Researcher: An isoleucine ringed by hydrophobic binder side chains marks this site on 30S ribosomal protein S20 from Streptophytina.

The target sequence: MSTRMKKVLTALEGLRKKPDLGEEDIGPIEKLIADAYSIIDKSAKVGTIHRNKASRRKSRLARAKRTLLMQAGLYTPAPAAGAGVEAVAA

The starting 72-residue minibinder: MFEELFKSVSREELDARIRKLESDIEFMSNFLDRKRREGGMSSSERRMARRFIRYLLDMLEFIIMVIIYRLN

The predicted pose of the binder on its target:
């Protein structure tokens, strides 16, 4: 491969759409998920749904959030028990 | 595939869905706060709140999938 072609390919790779998802791009979604947790909790407190259903629905949202963040490369699965303090930022 | 459905959602449509959901959440949150203070909900109010929770989960999953497919 010629040196000139290498330069072109490197430039094209830099222009190729990389996953560019920062917390700014997913910030509104994280807020919506937190708001949804609040709705689910409030619904359980007024008796709209049982606490077991509230817990299952929150788990469903947590998995969806985790999937989003892992696809964006912004979330590392919680480490084994010895290093958990940094994981709480999510 | 479902991929084309999610990729066909415009940025403007995504933003509109997010804003509508934020507004609906605020309304339902205030409603639930009031019902907790009042100590109860009617059967129709409970049914509406359960339908809203399902709508909320479905809409959030849709929005998340749209964003995931735009990343790819």
């Amino acid at each position: 491969m010629s040196t000139r072609m290498k330069k072109v390919l490197t430039a094209l790779e830099g222009l190729r759409k990389k996953p560019d998802l920062g917390e700014e791009d997913i910030g509104p979604i994280e807020k919506l998920i937190a708001d949804a947790y609040s709705i689910i909790d409030k619904s359980a407190k007024v008796g709209t749904i049982h606490r077991n259903k509230a817990s299952r629905r929150k788990s469903r949202l947590a998995r969806a959030k985790r999937t989003l963040l892992m696809q964006a490369g912004l979330y590392t699965p919680a480490p084994a028990a010895g290093a958990g303090v940094e994981a709480v930022a999510a | 595939m479902f991929e084309e459905l999610f990729k066909s959602v415009s940025r403007e449509e995504l933003d509109a869905r997010i804003r509508k959901l934020e507004s609906d959440i605020e309304f339902m949150s205030n409603f639930l706060d009031r019902k907790r203070r009042e100590g109860g909900m009617s059967s129709s109010e409970r049914r509406m709140a359960r339908r809203f929770i399902r709508y909320l989960l479905d809409m959030l999953e849709f929005i998340i999938m749209v964003i995931i497919y735009r990343l790819n």

Modeller: That is target Ile39, on a largely helical surface covered by the binder's second and third helices. All structures and outcomes here are computed, and none has been tested experimentally.

Researcher: What happens on swapping the binder's aspartate 33 to glycine, alanine 49 to isoleucine and isoleucine 64 to glutamate?

Modeller: The variant badly underperforms in silico, with no reliable placement. Burying charge against target Ile29, Ala64 and Leu68 could explain it, as could losing the salt bridge to target Lys42.

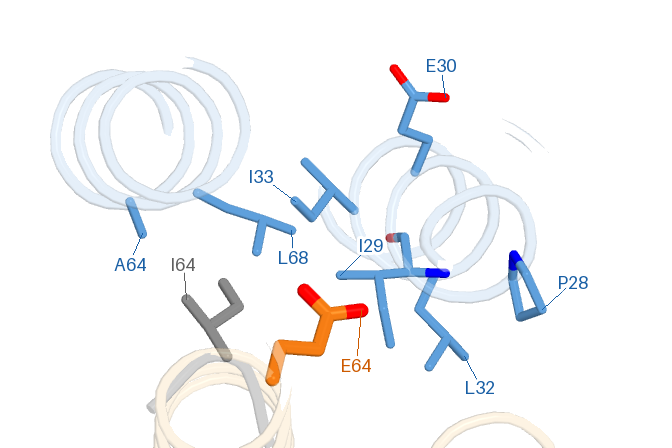
Isoleucine 64 to glutamate, overlaid on the earlier pose near target Ile29 and Leu68, with old side chain gray, new orange and target blue. Throughout, dashed lines are the polar contacts of just the one model drawn; the description keeps to bonds found in a majority of the models.

Researcher: And serine 29 to glutamate, alanine 49 to glycine, glutamate 61 to tyrosine and isoleucine 67 to glutamate?

Modeller: Far inferior by the score, again without a dependable pose. Tyrosine cannot keep the salt bridge to target Arg60, and Glu67 probably suits target Leu21, Ile29 and Leu68 poorly.

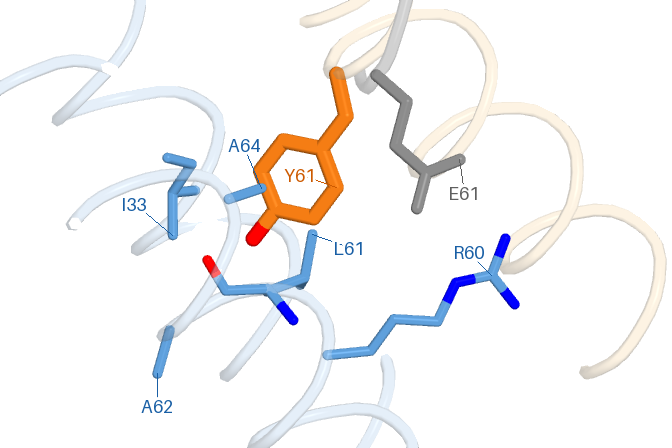
Glutamate 61 to tyrosine, overlaid on the earlier pose near target Arg60.

Researcher: What about isoleucine 25 to methionine, methionine 28 to leucine and arginine 36 to isoleucine?

Modeller: This greatly outperforms the start in silico and becomes the current lead. On the second helix, Met25 and Leu28 both retain target Ile39, and Met25 trades target Asp35 for Ala36. Ile36 removes a positive charge beside target Lys45, plausibly easing repulsion, though no swap is isolated.

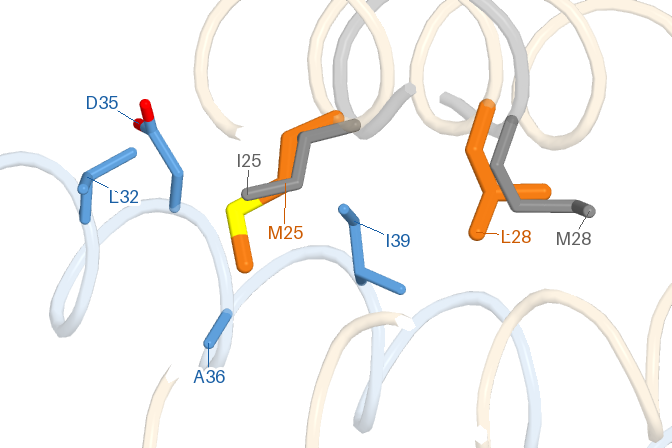
Isoleucine 25 to methionine and methionine 28 to leucine, near target Ala36 and Ile39.

Researcher: Serine 29 to asparagine, isoleucine 36 to arginine, isoleucine 53 to histidine and methionine 59 to glutamine?

Modeller: By the score, it is far inferior. His53 gains hydrogen bonds to target Ser43 and Arg57, but repulsion may outweigh them: binder Arg36 again faces target Lys45, and binder Arg54 nears target Arg57.

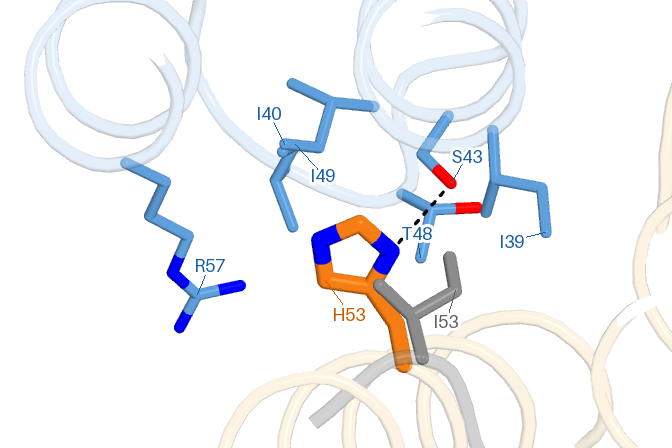
Isoleucine 53 to histidine, near target Ser43 and Arg57.

Researcher: Isoleucine 68 to valine alone?

Modeller: It ties in silico, so the current lead stays. Valine still covers target Thr67 and Leu68. Binder Arg46 loses its hydrogen bonds to the target backbone, suggesting they matter little.

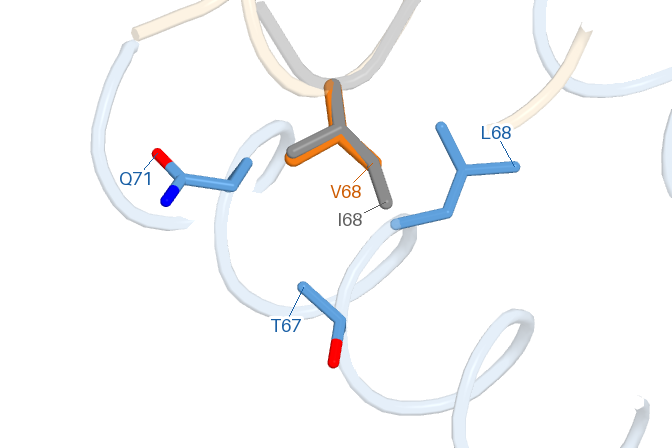
Isoleucine 68 to valine, overlaid near target Thr67, Leu68 and Gln71.

Researcher: Glutamate 22 to leucine, leucine 32 to phenylalanine and aspartate 58 to glycine?

Modeller: That underperforms in silico. Phe32 reaches more target surface, but binder positions 58 and 61 lose their salt bridges to target Arg57, and glycine may loosen the helix.

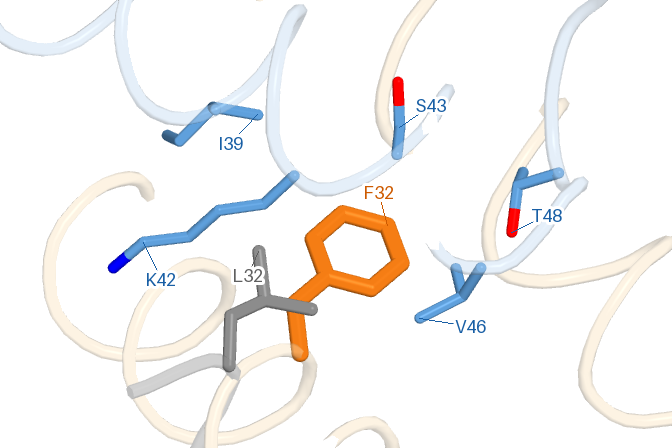
Leucine 32 to phenylalanine, near target Ile39 and Val46.

Researcher: How does serine 29 to methionine fare?

Modeller: About level by the score, and it is not kept. Packing against target Asp35 and Ile39 replaces a hydrogen bond to target Lys42, apparently an even trade.

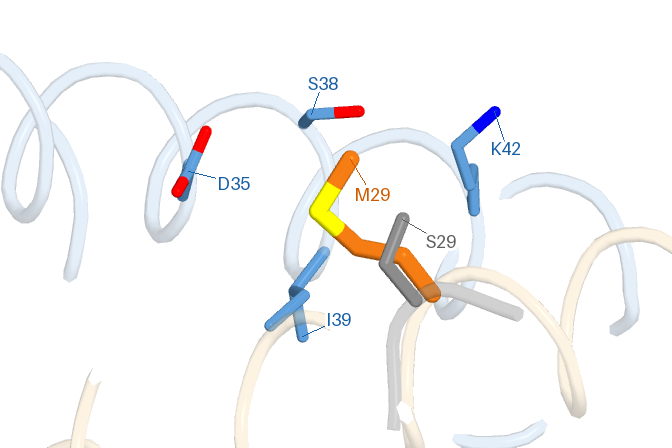
Serine 29 to methionine, near target Asp35, Ile39 and Lys42.

Researcher: Isoleucine 18 to proline, isoleucine 63 to serine and arginine 70 to tyrosine?

Modeller: The variant is inferior by the score. Binder positions 18 and 63 let go of target Ile29, and Tyr70 forfeits the salt bridge to target Asp20. Proline may also distort the second helix.

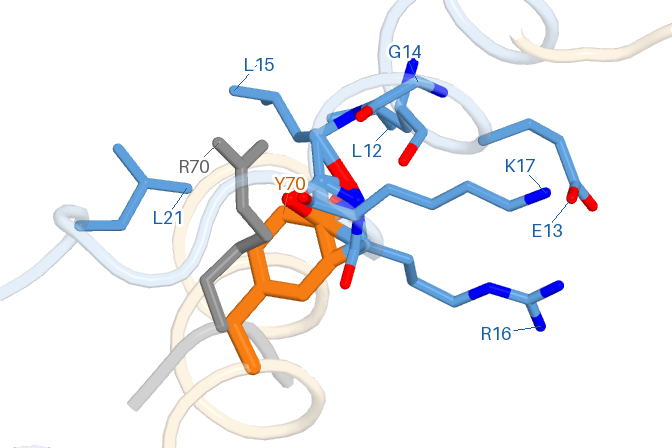
Arginine 70 to tyrosine, overlaid near target Arg16 and Leu21.

Researcher: And arginine 70 to lysine?

Modeller: It outperforms the current lead in silico and replaces it. Lysine likewise pairs with target Asp20 and rests on Leu21. Binder Ile68 picks up target Gln71, but the contacts don't clearly explain the gain.

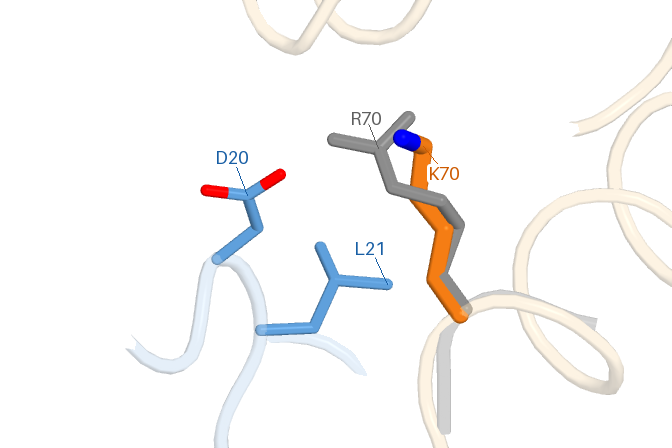
Arginine 70 to lysine, near target Asp20 and Leu21.

Researcher: Glutamate 61 to glutamine?

Modeller: This underperforms in silico. Glutamine is similar in size but neutral, and the salt bridges to target Arg57 and Arg60 vanish, along with binder Asp58's bridge. That basic patch seems to need negative charge.

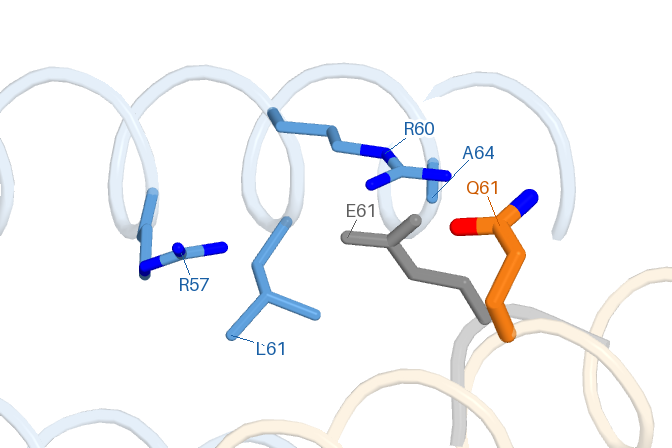
Glutamate 61 to glutamine, near target Arg57 and Arg60.

Researcher: Leucine 32 to lysine?

Modeller: Far inferior by the score, with no trustworthy pose. Leucine lies against target Ile39 and Lys42, so lysine presumably brings charge onto a hydrophobic spot beside another positive charge.

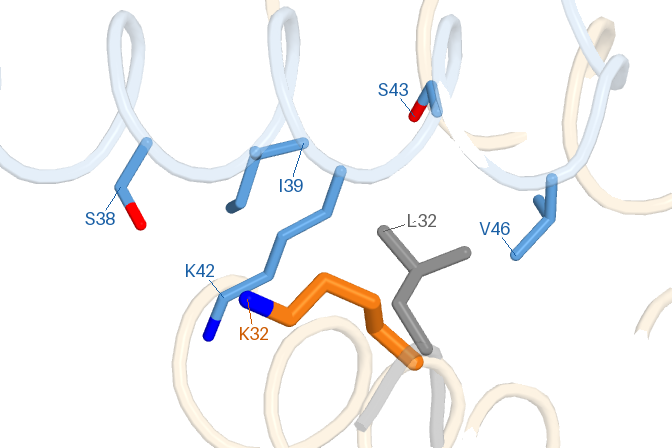
Leucine 32 to lysine, overlaid on the earlier pose near target Ile39 and Lys42.

Researcher: What about glutamate 22 to serine, arginine 54 to glycine, isoleucine 67 to alanine and asparagine 72 to glutamine?

Modeller: Superior by the score, it becomes the current lead. The new residues touch the target lightly at most, while binder Ile63, Lys70 and Leu71 gain packing against target Ile29, Asp20 and Gly22, respectively. Smaller side chains may let neighbours settle closer, and removing positive charge near target Arg57 may help.

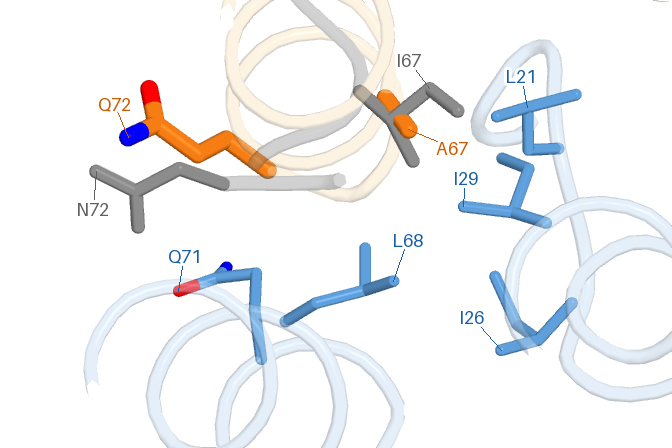
Isoleucine 67 to alanine and asparagine 72 to glutamine, near target Leu21 and Gln71.

Researcher: Arginine 11 to glutamate, isoleucine 18 to leucine and methionine 25 to threonine?

Modeller: In silico, it underperforms by a wide margin. Position 11 loses its salt bridge to target Asp25 and hydrogen bond to target Asp20's backbone. The shorter, polar Thr25 no longer reaches target Leu32 or Ala36. Either loss could matter.

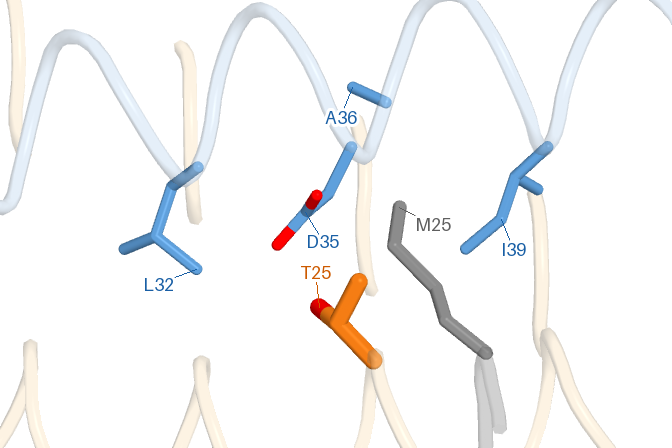
Methionine 25 to threonine, near target Leu32, Ala36 and Ile39.

Researcher: Methionine 25 to valine, lysine 35 to isoleucine, arginine 50 to glutamate and leucine 60 to phenylalanine?

Modeller: That is far inferior by the score. Val25 falls short as threonine does, Glu50 drops the hydrogen bond to target Thr48's backbone, and Phe60 leaves target Ile33 and Leu61. Side-chain shape may count alongside hydrophobicity.

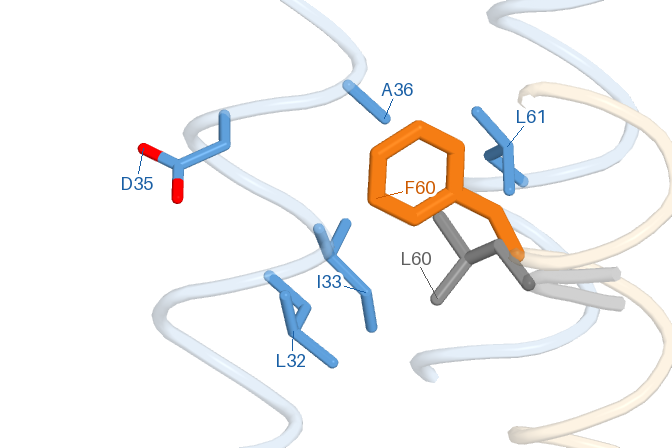
Leucine 60 to phenylalanine, near target Leu32, Ile33 and Leu61.

Researcher: Arginine 11 to isoleucine, arginine 46 to glutamine and leucine 57 to isoleucine?

Modeller: It underperforms in silico. Binder positions 46 and 57 keep their partners, but Ile11 retains only target Leu21. Lost salt bridges to target Asp25 and Arg57 are plausible causes.

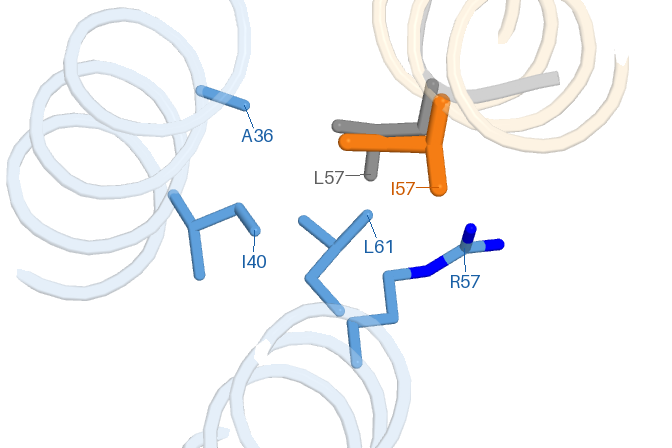
Leucine 57 to isoleucine, near target Ile40 and Arg57.

Researcher: Leucine 71 to glutamate?

Modeller: This heavily underperforms in silico. Near the binder's end, leucine nestles among target Leu21, Gly22, Ile26, Gln71 and Ala72. Glutamate keeps Ala72 and hydrogen-bonds to Leu21's backbone, apparently poor compensation for the lost packing.

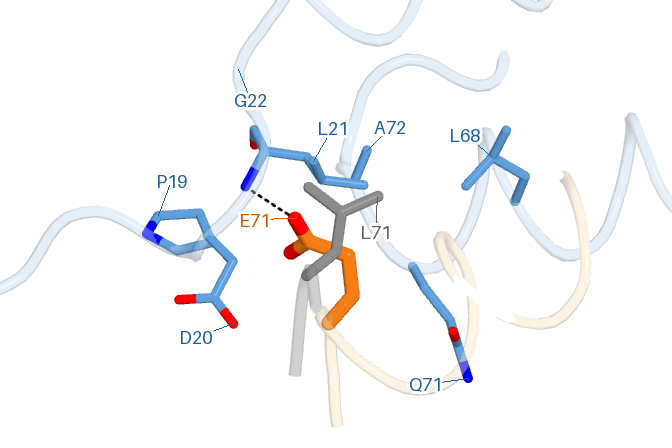
Leucine 71 to glutamate, near target Leu21 and Ala72.

Researcher: Leucine 57 to asparagine, isoleucine 68 to leucine and leucine 71 to alanine?

Modeller: By the score, far inferior. Leu68 preserves its position's contacts, but Asn57 loses target Ile40 and Ala71 reaches only target Leu21, again suggesting that position 71 needs hydrophobic bulk.

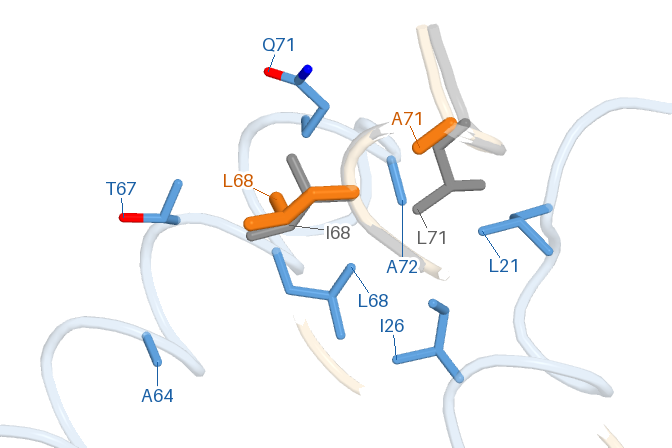
Leucine 71 to alanine and isoleucine 68 to leucine, near target Leu21 and Leu68.

Researcher: Leucine 32 to tyrosine, methionine 41 to asparagine and isoleucine 53 to aspartate?

Modeller: The variant underperforms in silico. Tyr32 and Asp53 hydrogen-bond to target Ser43, but Asn41, in the binder's loop, loses target Val46. Asp53 pairs with target Arg57 while binder Asp58 and Glu61 release it, so the added acid may merely compete.

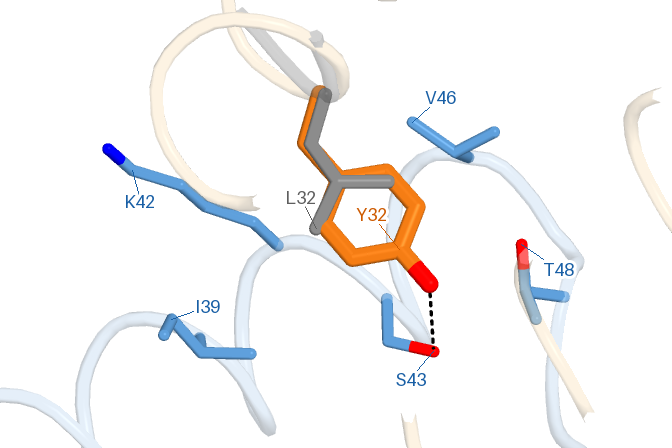
Leucine 32 to tyrosine, near target Ile39 and Ser43.

Researcher: Which design is best overall?

Modeller: The one carrying Ser22, Met25, Leu28, Ile36, Gly54, Ala67, Lys70 and Gln72. It is far superior to the start by the score, with a confidently predicted interface.

Its sequence: MFEELFKSVSREELDARIRKLSSDMEFLSNFLDRKIREGGMSSSERRMARRFIGYLLDMLEFIIMVAIYKLQ

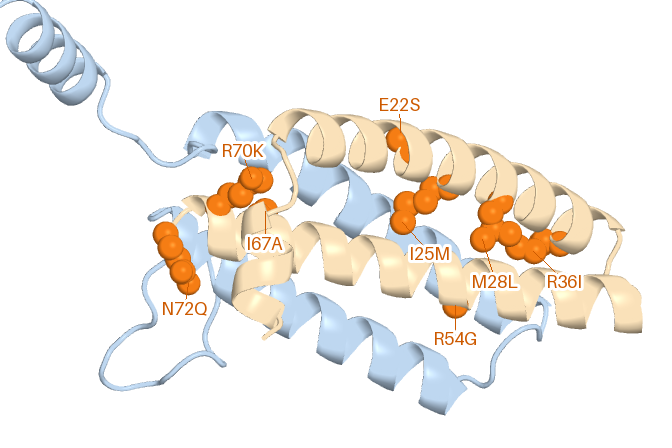
The final complex, target pale blue and binder pale orange, with side chains differing from the start as orange spheres.

Researcher: So what does this target want?

Modeller: The predictions favor an aliphatic core: binder Met25, Leu28 and Leu32 around target Ile39, binder Leu57, Leu60 and Ile64 along the target helices, and binder Leu71 beside target Leu21. Around it they favor complementary charges: binder Asp58 and Glu61 facing the target's Arg57 and Arg60 patch, binder Arg11 and Lys70 facing target Asp25 and Asp20, and a neutral residue beside target Lys45.

Single swaps support binder Leu32, Glu61, Lys70 and Leu71, and show some latitude at 29 and 68. The rest is inferred from contacts and combined swaps. The predictions disfavor charging the core, shortening binder residues 25 or 71, and gaining contacts at the expense of established salt bridges.